User: An aspartate flanked by threonine and serine stands out in a loop of this target, an IPT/TIG domain-containing protein from Roseateles. What does a nanobody need in order to bind there?

Target: MPNTYYVQAQVDTPTGQIAVANYYIDKKCSQPATLPLSVALSAGACTIIQATDSTLTLVGAVFKTIGGVPVLTSNNFYPASQGSVSISMPTDDMVTKGVVLLFSDPLQVSALYPTSDPQITNET

Starting nanobody: QVQLVESGGGLVQPGGSLRLSCVASGFASLGLSINFMGWFRQAPGKEREGLSLIIYAPSGTTSYSDSVKGRFTISRDNAKNTVYLQMNSLKPEDTAVYYCVAGPSVALLDQAYWGQGTQVTVSS

This is the structural model for those sequences.
């Protein structure tokens, strides 16, 4: 299983308020990934890279606390760099993180577009 | 020496039209690629705003800000080193310096190349 996935995203046409994302295992975005995204337990992270033909810019990822009261902390935001974000995953326990990717539109400076996915699972 | 040179600016009455051109040079001789070009503008006392982008691969996707959609049209030449902005139904609010931008990816906009700008004035 790969430790890096590629994302194509566009603004959702019916609402204009969220991003619709499709995930791939290859840089050319020709081989779809299935959700939830999986990484090896030993990987320690899942990396998501935006497609080079995107009109949106990946700015980061946020995850929610699972199983408890939601708490916003600096530990649940992962800033992107140059269209890439790495989401930490433990190496000593199997977990699933529900993740929201955040995209900006360079032509609409006041807008951020969250995704509704992905869940990311680490496996043996 | 990468250069982006805008032309076609000037004075026009409200409701009029202008066509801007931007010629990119020096990219190929330096081994640099262009995968997008676009137009931004900045009015005195205001922040720079994005107007339109064209993404060359795979099929020439275009994008527009809401403020110019339906009035402005971006296009390119076959050599992918010249971009145009057709501006119709011009308003006094369109008065600004118009900048051309080019680079390898919208995700790397902070590493893109910019022209020196061309003045557009819409006034009675």
């Amino acid at each position: 299983m790969p430790n890096t996935y590629y994302v194509q995203a566009q603004v959702d046409t019916p609402t204009g308020q969220i991003a619709v994302a499709n995930y791939y295992i290859d840089k050319k975005c020709s081989q779809p990934a299935t959700l939830p995204l999986s990484v090896a337990l030993s990987a320690g992270a899942c990396t998501i890279i935006q497609a080079t033909d995107s009109t949106l810019t990946l700015v980061g990822a946020v995850f929610k606390t699972i199983g408890g009261v939601p708490v916003l902390t600096s530990n649940n935001f992962y800033p992107a760099s140059q269209g890439s974000v790495s989401i930490s995953m433990p190496t000593d326990d199997m977990v699933t993180k529900g993740v929201v990717l955040l995209f900006s539109d360079p032509l609409q400076v006041s807008a951020l577009y969250p995704t509704s996915d992905p869940q990311i699972t680490n496996e043996t | 020496q990468v250069q982006l040179v805008e032309s076609g600016g000037g004075l026009v009455q409200p409701g009029g039209s202008l066509r801007l051109s931007c010629v990119a040079s020096g990219f190929a001789s330096l081994g640099l690629s262009i995968n997008f070009m676009g137009w931004f503008r900045q009015a005195p006392g205001k922040e720079r705003e994005g107007l339109s982008l064209i993404i060359y691969a795979p099929s020439g996707t275009t994008s527009y800000s809401d403020s110019v959609k339906g009035r402005f049209t971006i296009s390119r030449d076959n050599a992918k080193n010249t971009v145009y902005l057709q501006m119709n139904s011009l308003k006094p609010e369109d008065t600004a310096v118009y900048y051309c931008v080019a680079g390898p990816s919208v995700a790397l906009l902070d590493q893109a190349y910019w022209g020196q700008g061309t003045q557009v004035t819409v006034s009675s």

Advisor: Comparing variants offers clues, though every structure and binding effect described here is computed, not measured. Numbering is sequential along each chain and follows no antibody scheme. Initially, the binder's CDR2 loop meets that aspartate, target D53, along with T55 and L107, while CDR3 rests against target Q50, Q82 and P106.

User: What does the first trial, A57G/P104H, do?

Advisor: Binder A57 in CDR2 grazes target D53, and P104 in CDR3 has no lasting contact. Predicted affinity is higher, so this becomes the working design. G57 has no stable partner, but binder H104 and S105 lie against target T52, and the backbone of binder Y64 hydrogen-bonds to target Q108. Replacing a rigid proline may let CDR3 settle, though neither mutation is tested alone.

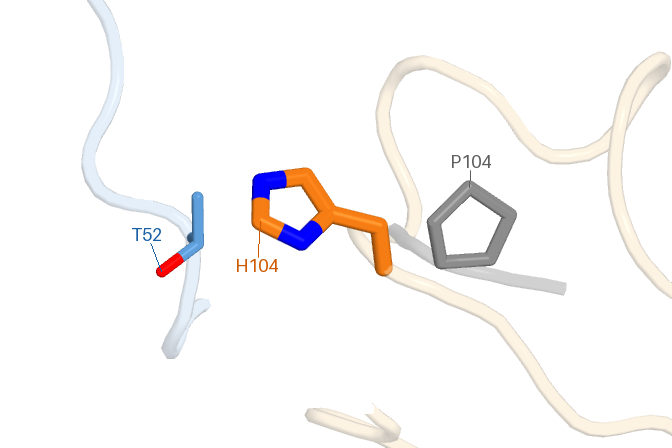
P104H beside target T52, with the old side chain gray, the new one orange and target residues blue. Only one of the repeated predictions is pictured each time, with dashes for its possible hydrogen bonds; the text counts only contacts that most of the models share.

User: What about I55S?

Advisor: Binder I55 in CDR2 covers target D53, S54 and T55. Predicted affinity is about the same, and isoleucine stays. Serine keeps only the D53 contact. Binder N35 and the G57 backbone also engage D53, and binder L53 reaches target P106, but binder S63, S65 and S105 lose contacts. These shifts may cancel out.

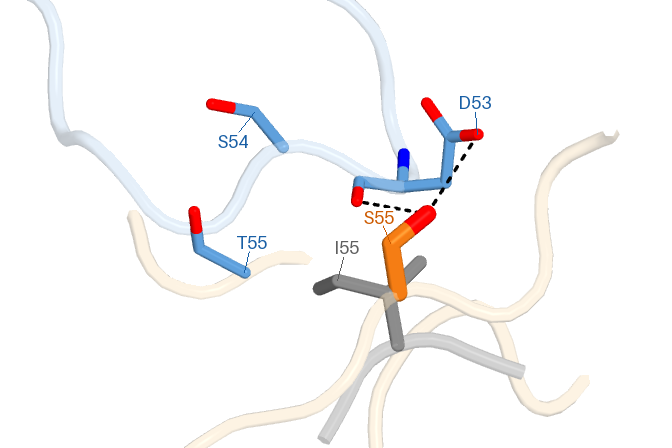
I55S with target D53, S54 and T55.

User: And N35S/A107K?

Advisor: Binder N35 in CDR1 brushes target T52, while A107 in CDR3 skims target Q50, T57, Q82 and G83. Predicted affinity is far lower, with no reliable binding arrangement, and both mutations are dropped. Lysine may be too long for alanine's space, but either change could be responsible.

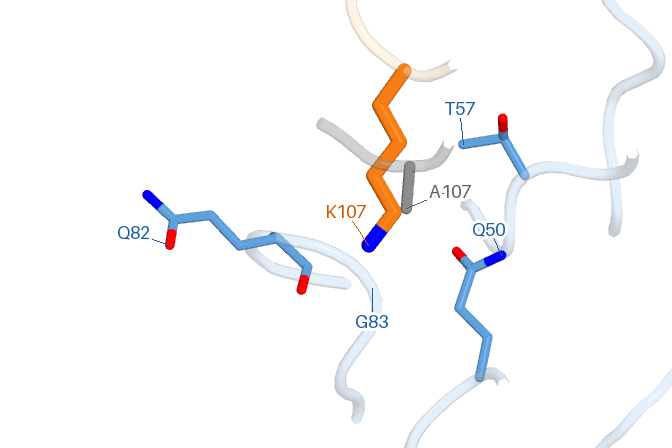
A107K with target Q50, T57, Q82 and G83.

User: How does L53F/A107T fare?

Advisor: Binder L53 in CDR2 leans on target L107, and A107 has the same light contacts. The pair gives far lower predicted affinity, and the binder cannot be placed with confidence. Both replacements add bulk, so crowding is plausible at either position.

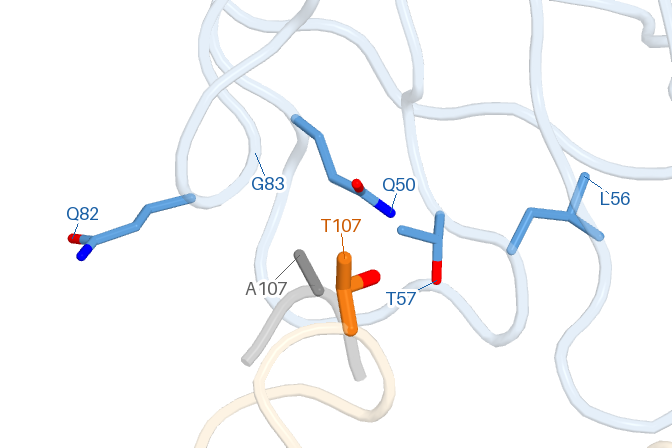
A107T overlaid on the earlier design's pose, with target Q50, L56, T57, Q82 and G83.

User: What happens with T61N?

Advisor: Binder T61 in CDR2 only just reaches target T55. Predicted affinity hardly moves, so threonine remains. Asparagine makes no persistent contact, suggesting that the original touch contributes little.

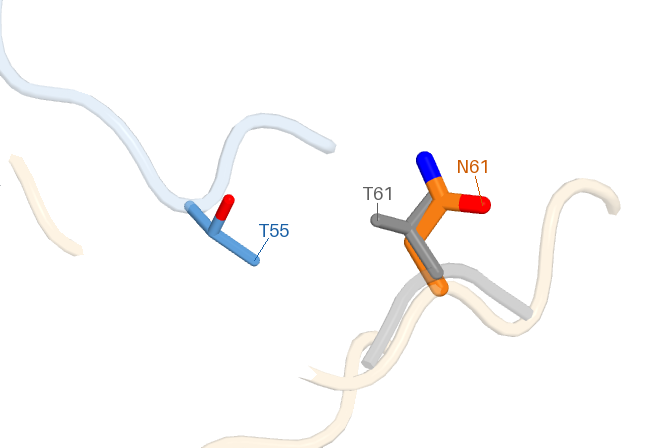
T61N beside target T55.

User: What about L53D/H104F?

Advisor: Binder L53 sits against target L107, and H104 against target T52. Predicted affinity is far lower, and no dependable pose emerges. A charge beside the target's leucine could be costly, though this trial cannot separate the two mutations.

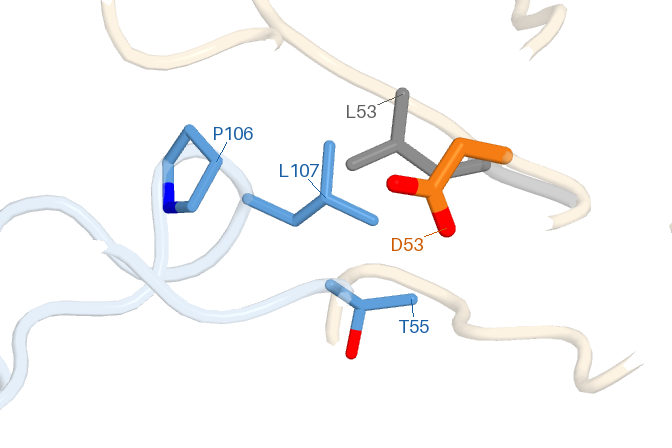
L53D overlaid on the earlier design's pose, with target T55, P106 and L107.

User: And L53D alone?

Advisor: Only the leucine facing target L107 changes. Again predicted affinity is far lower, without a credible pose, so L53D is enough to cause such a loss. Aspartate probably gives up water with no compensating partner on this nonpolar patch. The working design keeps leucine.

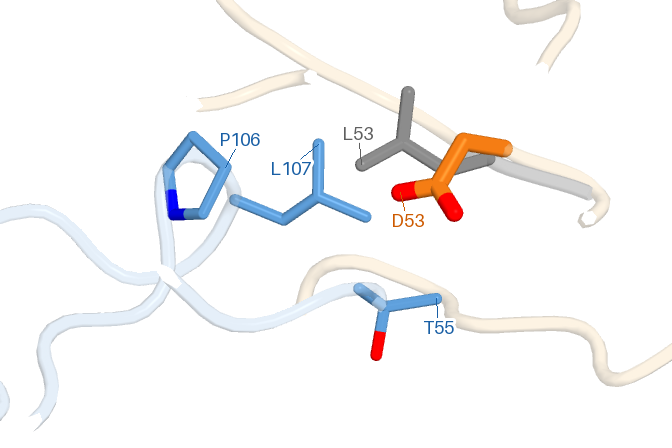
L53D alone, laid onto the earlier design's pose near target T55, P106 and L107.

User: What does L108V do?

Advisor: Binder L108 in CDR3 rests on target Q82. Predicted affinity is essentially unchanged, and leucine stays. Valine still meets Q82, so a shorter nonpolar side chain seems sufficient.

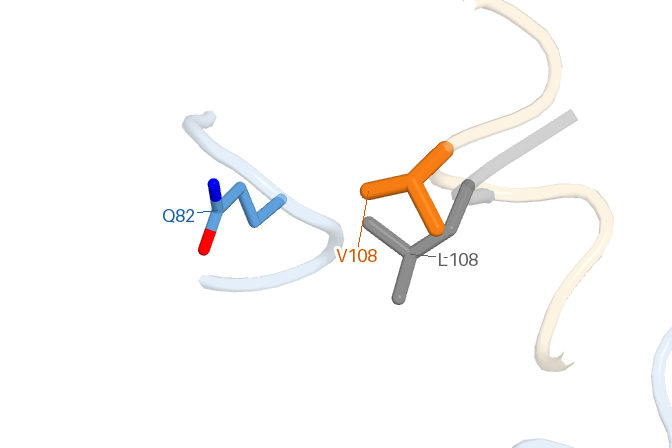
L108V beside target Q82.

User: How about H104A?

Advisor: Binder H104 contacts target T52. With alanine, predicted affinity is about level, and histidine is retained. Alanine merely grazes T52, so the ring appears dispensable. The first trial's gain may owe more to losing proline or to A57G.

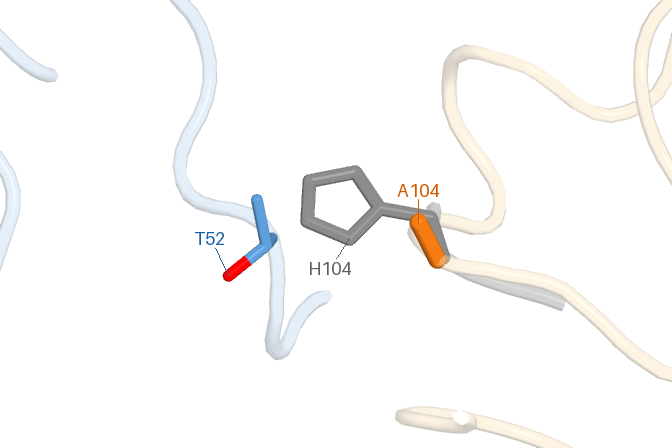
H104A beside target T52.

User: What happens with V106D?

Advisor: Binder V106 in CDR3 nestles against target T55 and P106. Predicted affinity is far lower, leaving no trustworthy pose. The threonine methyl group and proline ring likely make poor surroundings for a charge.

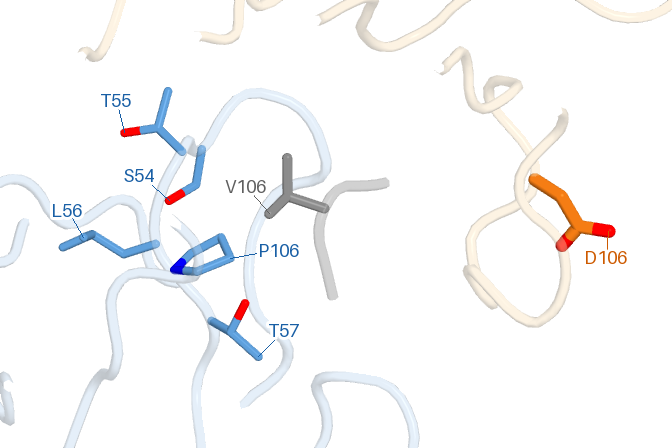
V106D overlaid on the earlier design's pose, with target S54, T55, L56, T57 and P106.

User: And V106T?

Advisor: This swaps a methyl for a hydroxyl on the valine touching target T55 and P106. Predicted affinity is lower, so valine stays. Threonine hydrogen-bonds to target Q50 and the S54 backbone, and through its own backbone to target T57. Binder F40 and L53 gain contacts with target L107 and P106 respectively, while binder Y64 loses target Q108 and S65 loses L107. The new hydrogen bonds may not repay the cost of shedding water and losing valine's nonpolar fit.

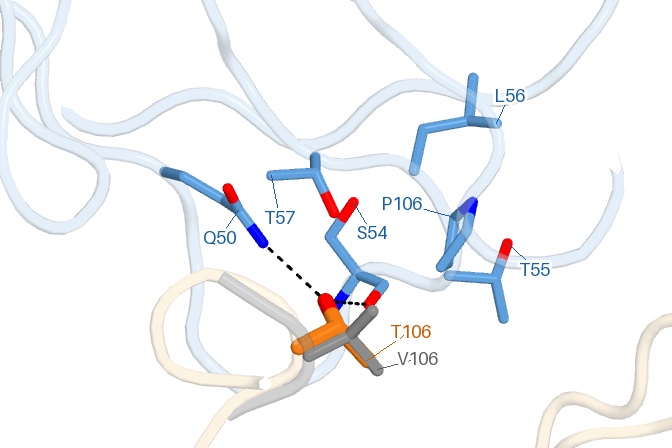
V106T with target Q50, S54, T55, L56, T57 and P106.

User: What about V106Y?

Advisor: Tyrosine replaces the same valine against target T55 and P106. The result is far lower predicted affinity and an uncertain placement. The ring is probably too large for this space.

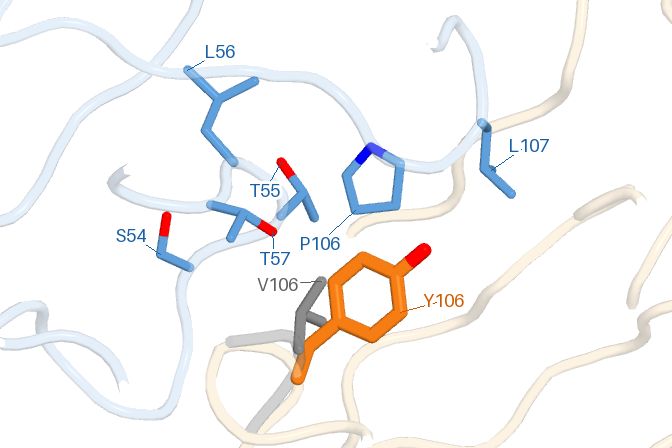
V106Y with target S54, T55, L56, T57, P106 and L107.

User: How does N35L fare?

Advisor: Binder N35 lightly touches target T52. Predicted affinity is far lower, with no convincing pose, and asparagine stays. That faint contact does not explain the loss. Since leucine is similar in size, the polar amide may matter, at the interface or within the binder.

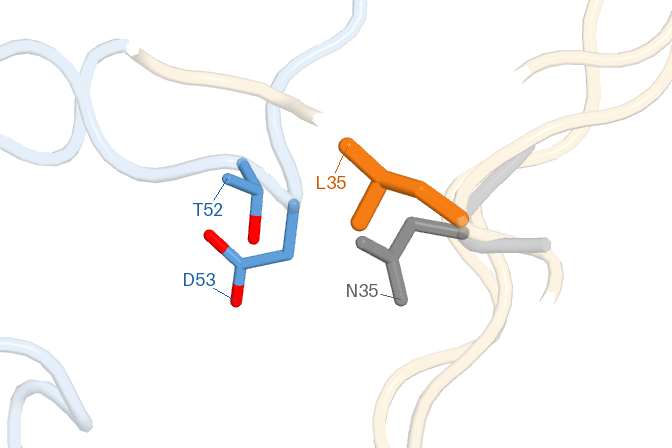
N35L overlaid on the earlier design's pose, with target T52 and D53.

User: What does Y56T do?

Advisor: Binder Y56 in CDR2 has no consistent contact with the target. Predicted affinity is higher, and Y56T joins the working design. Threonine has no such contact either, and the backbone bond from binder Y64 to target Q108 disappears. The contacts leave the gain unexplained, though an effect on loop shape is possible.

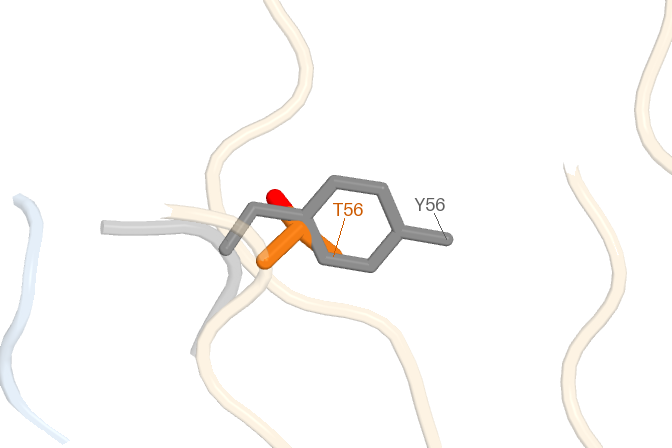
Y56T, with no target residue near enough to draw.

User: And L53I?

Advisor: Binder L53 now touches target T55 and L107. Predicted affinity is similar, so leucine remains. Isoleucine keeps L107 but leaves T55, and binder V106 slips off target P106. Preserving an aliphatic partner for L107 may be what counts.

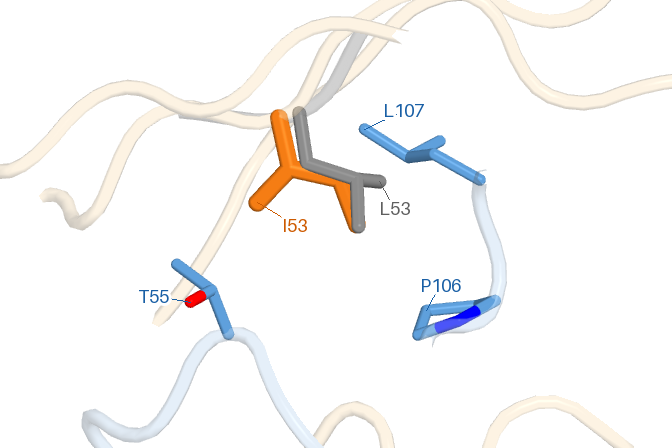
L53I with target T55, P106 and L107.

User: How about L108I?

Advisor: Binder L108 still lies against target Q82. There is little change in predicted affinity, and the mutation is not kept. Isoleucine holds Q82, while binder V106 trades target P106 for L56. As with valine, the exact branching at binder position 108 seems unimportant.

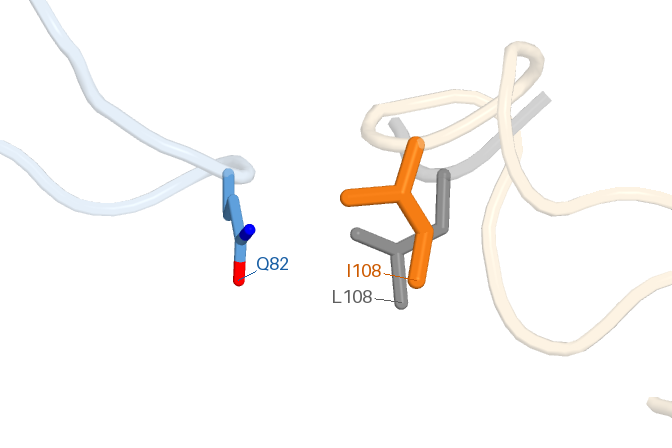
L108I beside target Q82.

User: What does V106Y do with Y56T present?

Advisor: Binder V106 contacts target T55 and P106 here too. Predicted affinity is once more far lower, with no well-defined pose. The CDR2 change apparently makes no room for tyrosine, and valine stays.

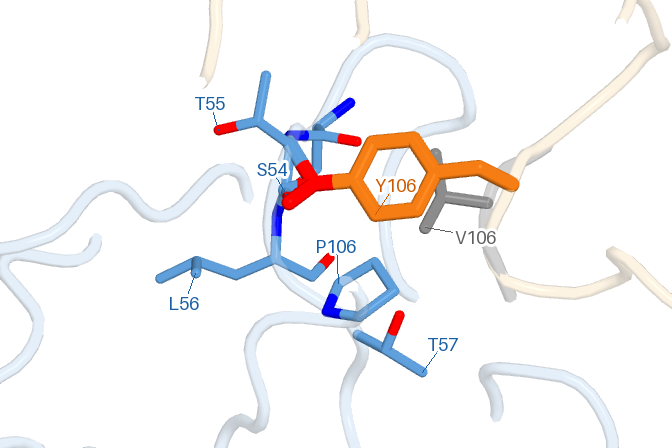
V106Y with target S54, T55, L56, T57 and P106.

User: What about I55A?

Advisor: Binder I55 spans target D53, S54 and T55. Alanine gives higher predicted affinity and enters the working design. It keeps D53 and S54, while binder N35 hydrogen-bonds to target T52, the G57 backbone bonds to target D53, and binder L53 reaches target P106. Binder S63, S65 and D66 lose packing against target T55, L107 and Q108 respectively. A smaller side chain may let the loop approach more closely. Serine allows the same G57 bond without a gain in the earlier background, so being nonpolar may matter too.

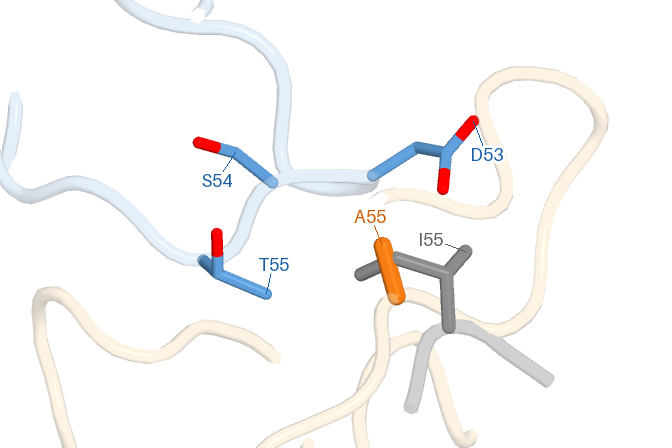
I55A with target D53, S54 and T55.

User: Which design comes out best overall?

Advisor: The one carrying I55A/Y56T/A57G/P104H. Its predicted affinity is far higher than the starting design's, and its interface is modelled with confidence.

Final nanobody: QVQLVESGGGLVQPGGSLRLSCVASGFASLGLSINFMGWFRQAPGKEREGLSLIATGPSGTTSYSDSVKGRFTISRDNAKNTVYLQMNSLKPEDTAVYYCVAGHSVALLDQAYWGQGTQVTVSS

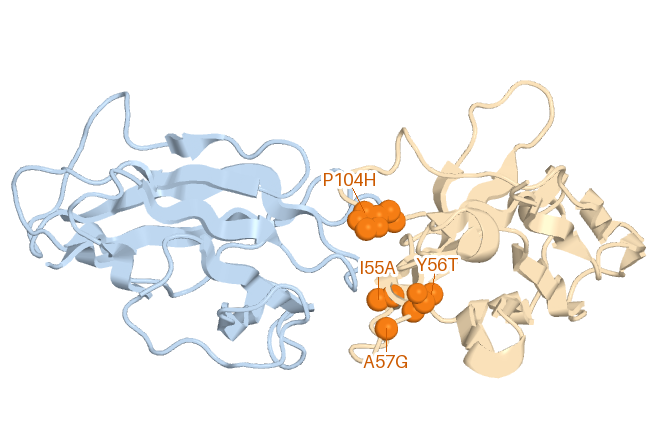
The whole final complex, with the target pale blue, the binder pale orange and side chains that differ from the start as orange spheres.

User: So what does this target want from a binder?

Advisor: The predictions favor hydrogen bonds to its polar loop residues, with compact nonpolar side chains alongside. In the final model, target D53 bonds to binder S59 and the G57 backbone, and target T52 to binder N35. From the binder's framework, S63 bonds to target D105, and D66 and the Y64 backbone to target Q108, though no trial changes those residues.

On the binder, the predictions favor asparagine at 35, leucine or isoleucine at 53 facing target L107, alanine at 55, and valine at 106, which ends up against target T55 and L56. Threonine is preferred to tyrosine at 56 despite lacking a direct contact. Position 104 accepts histidine or alanine, 61 threonine or asparagine, and 108 leucine, isoleucine or valine. Alanine is the cautious choice at 107, where larger residues appear only in paired mutations. The predictions argue against aspartate at 53, leucine at 35, and charged, polar or bulky replacements at 106.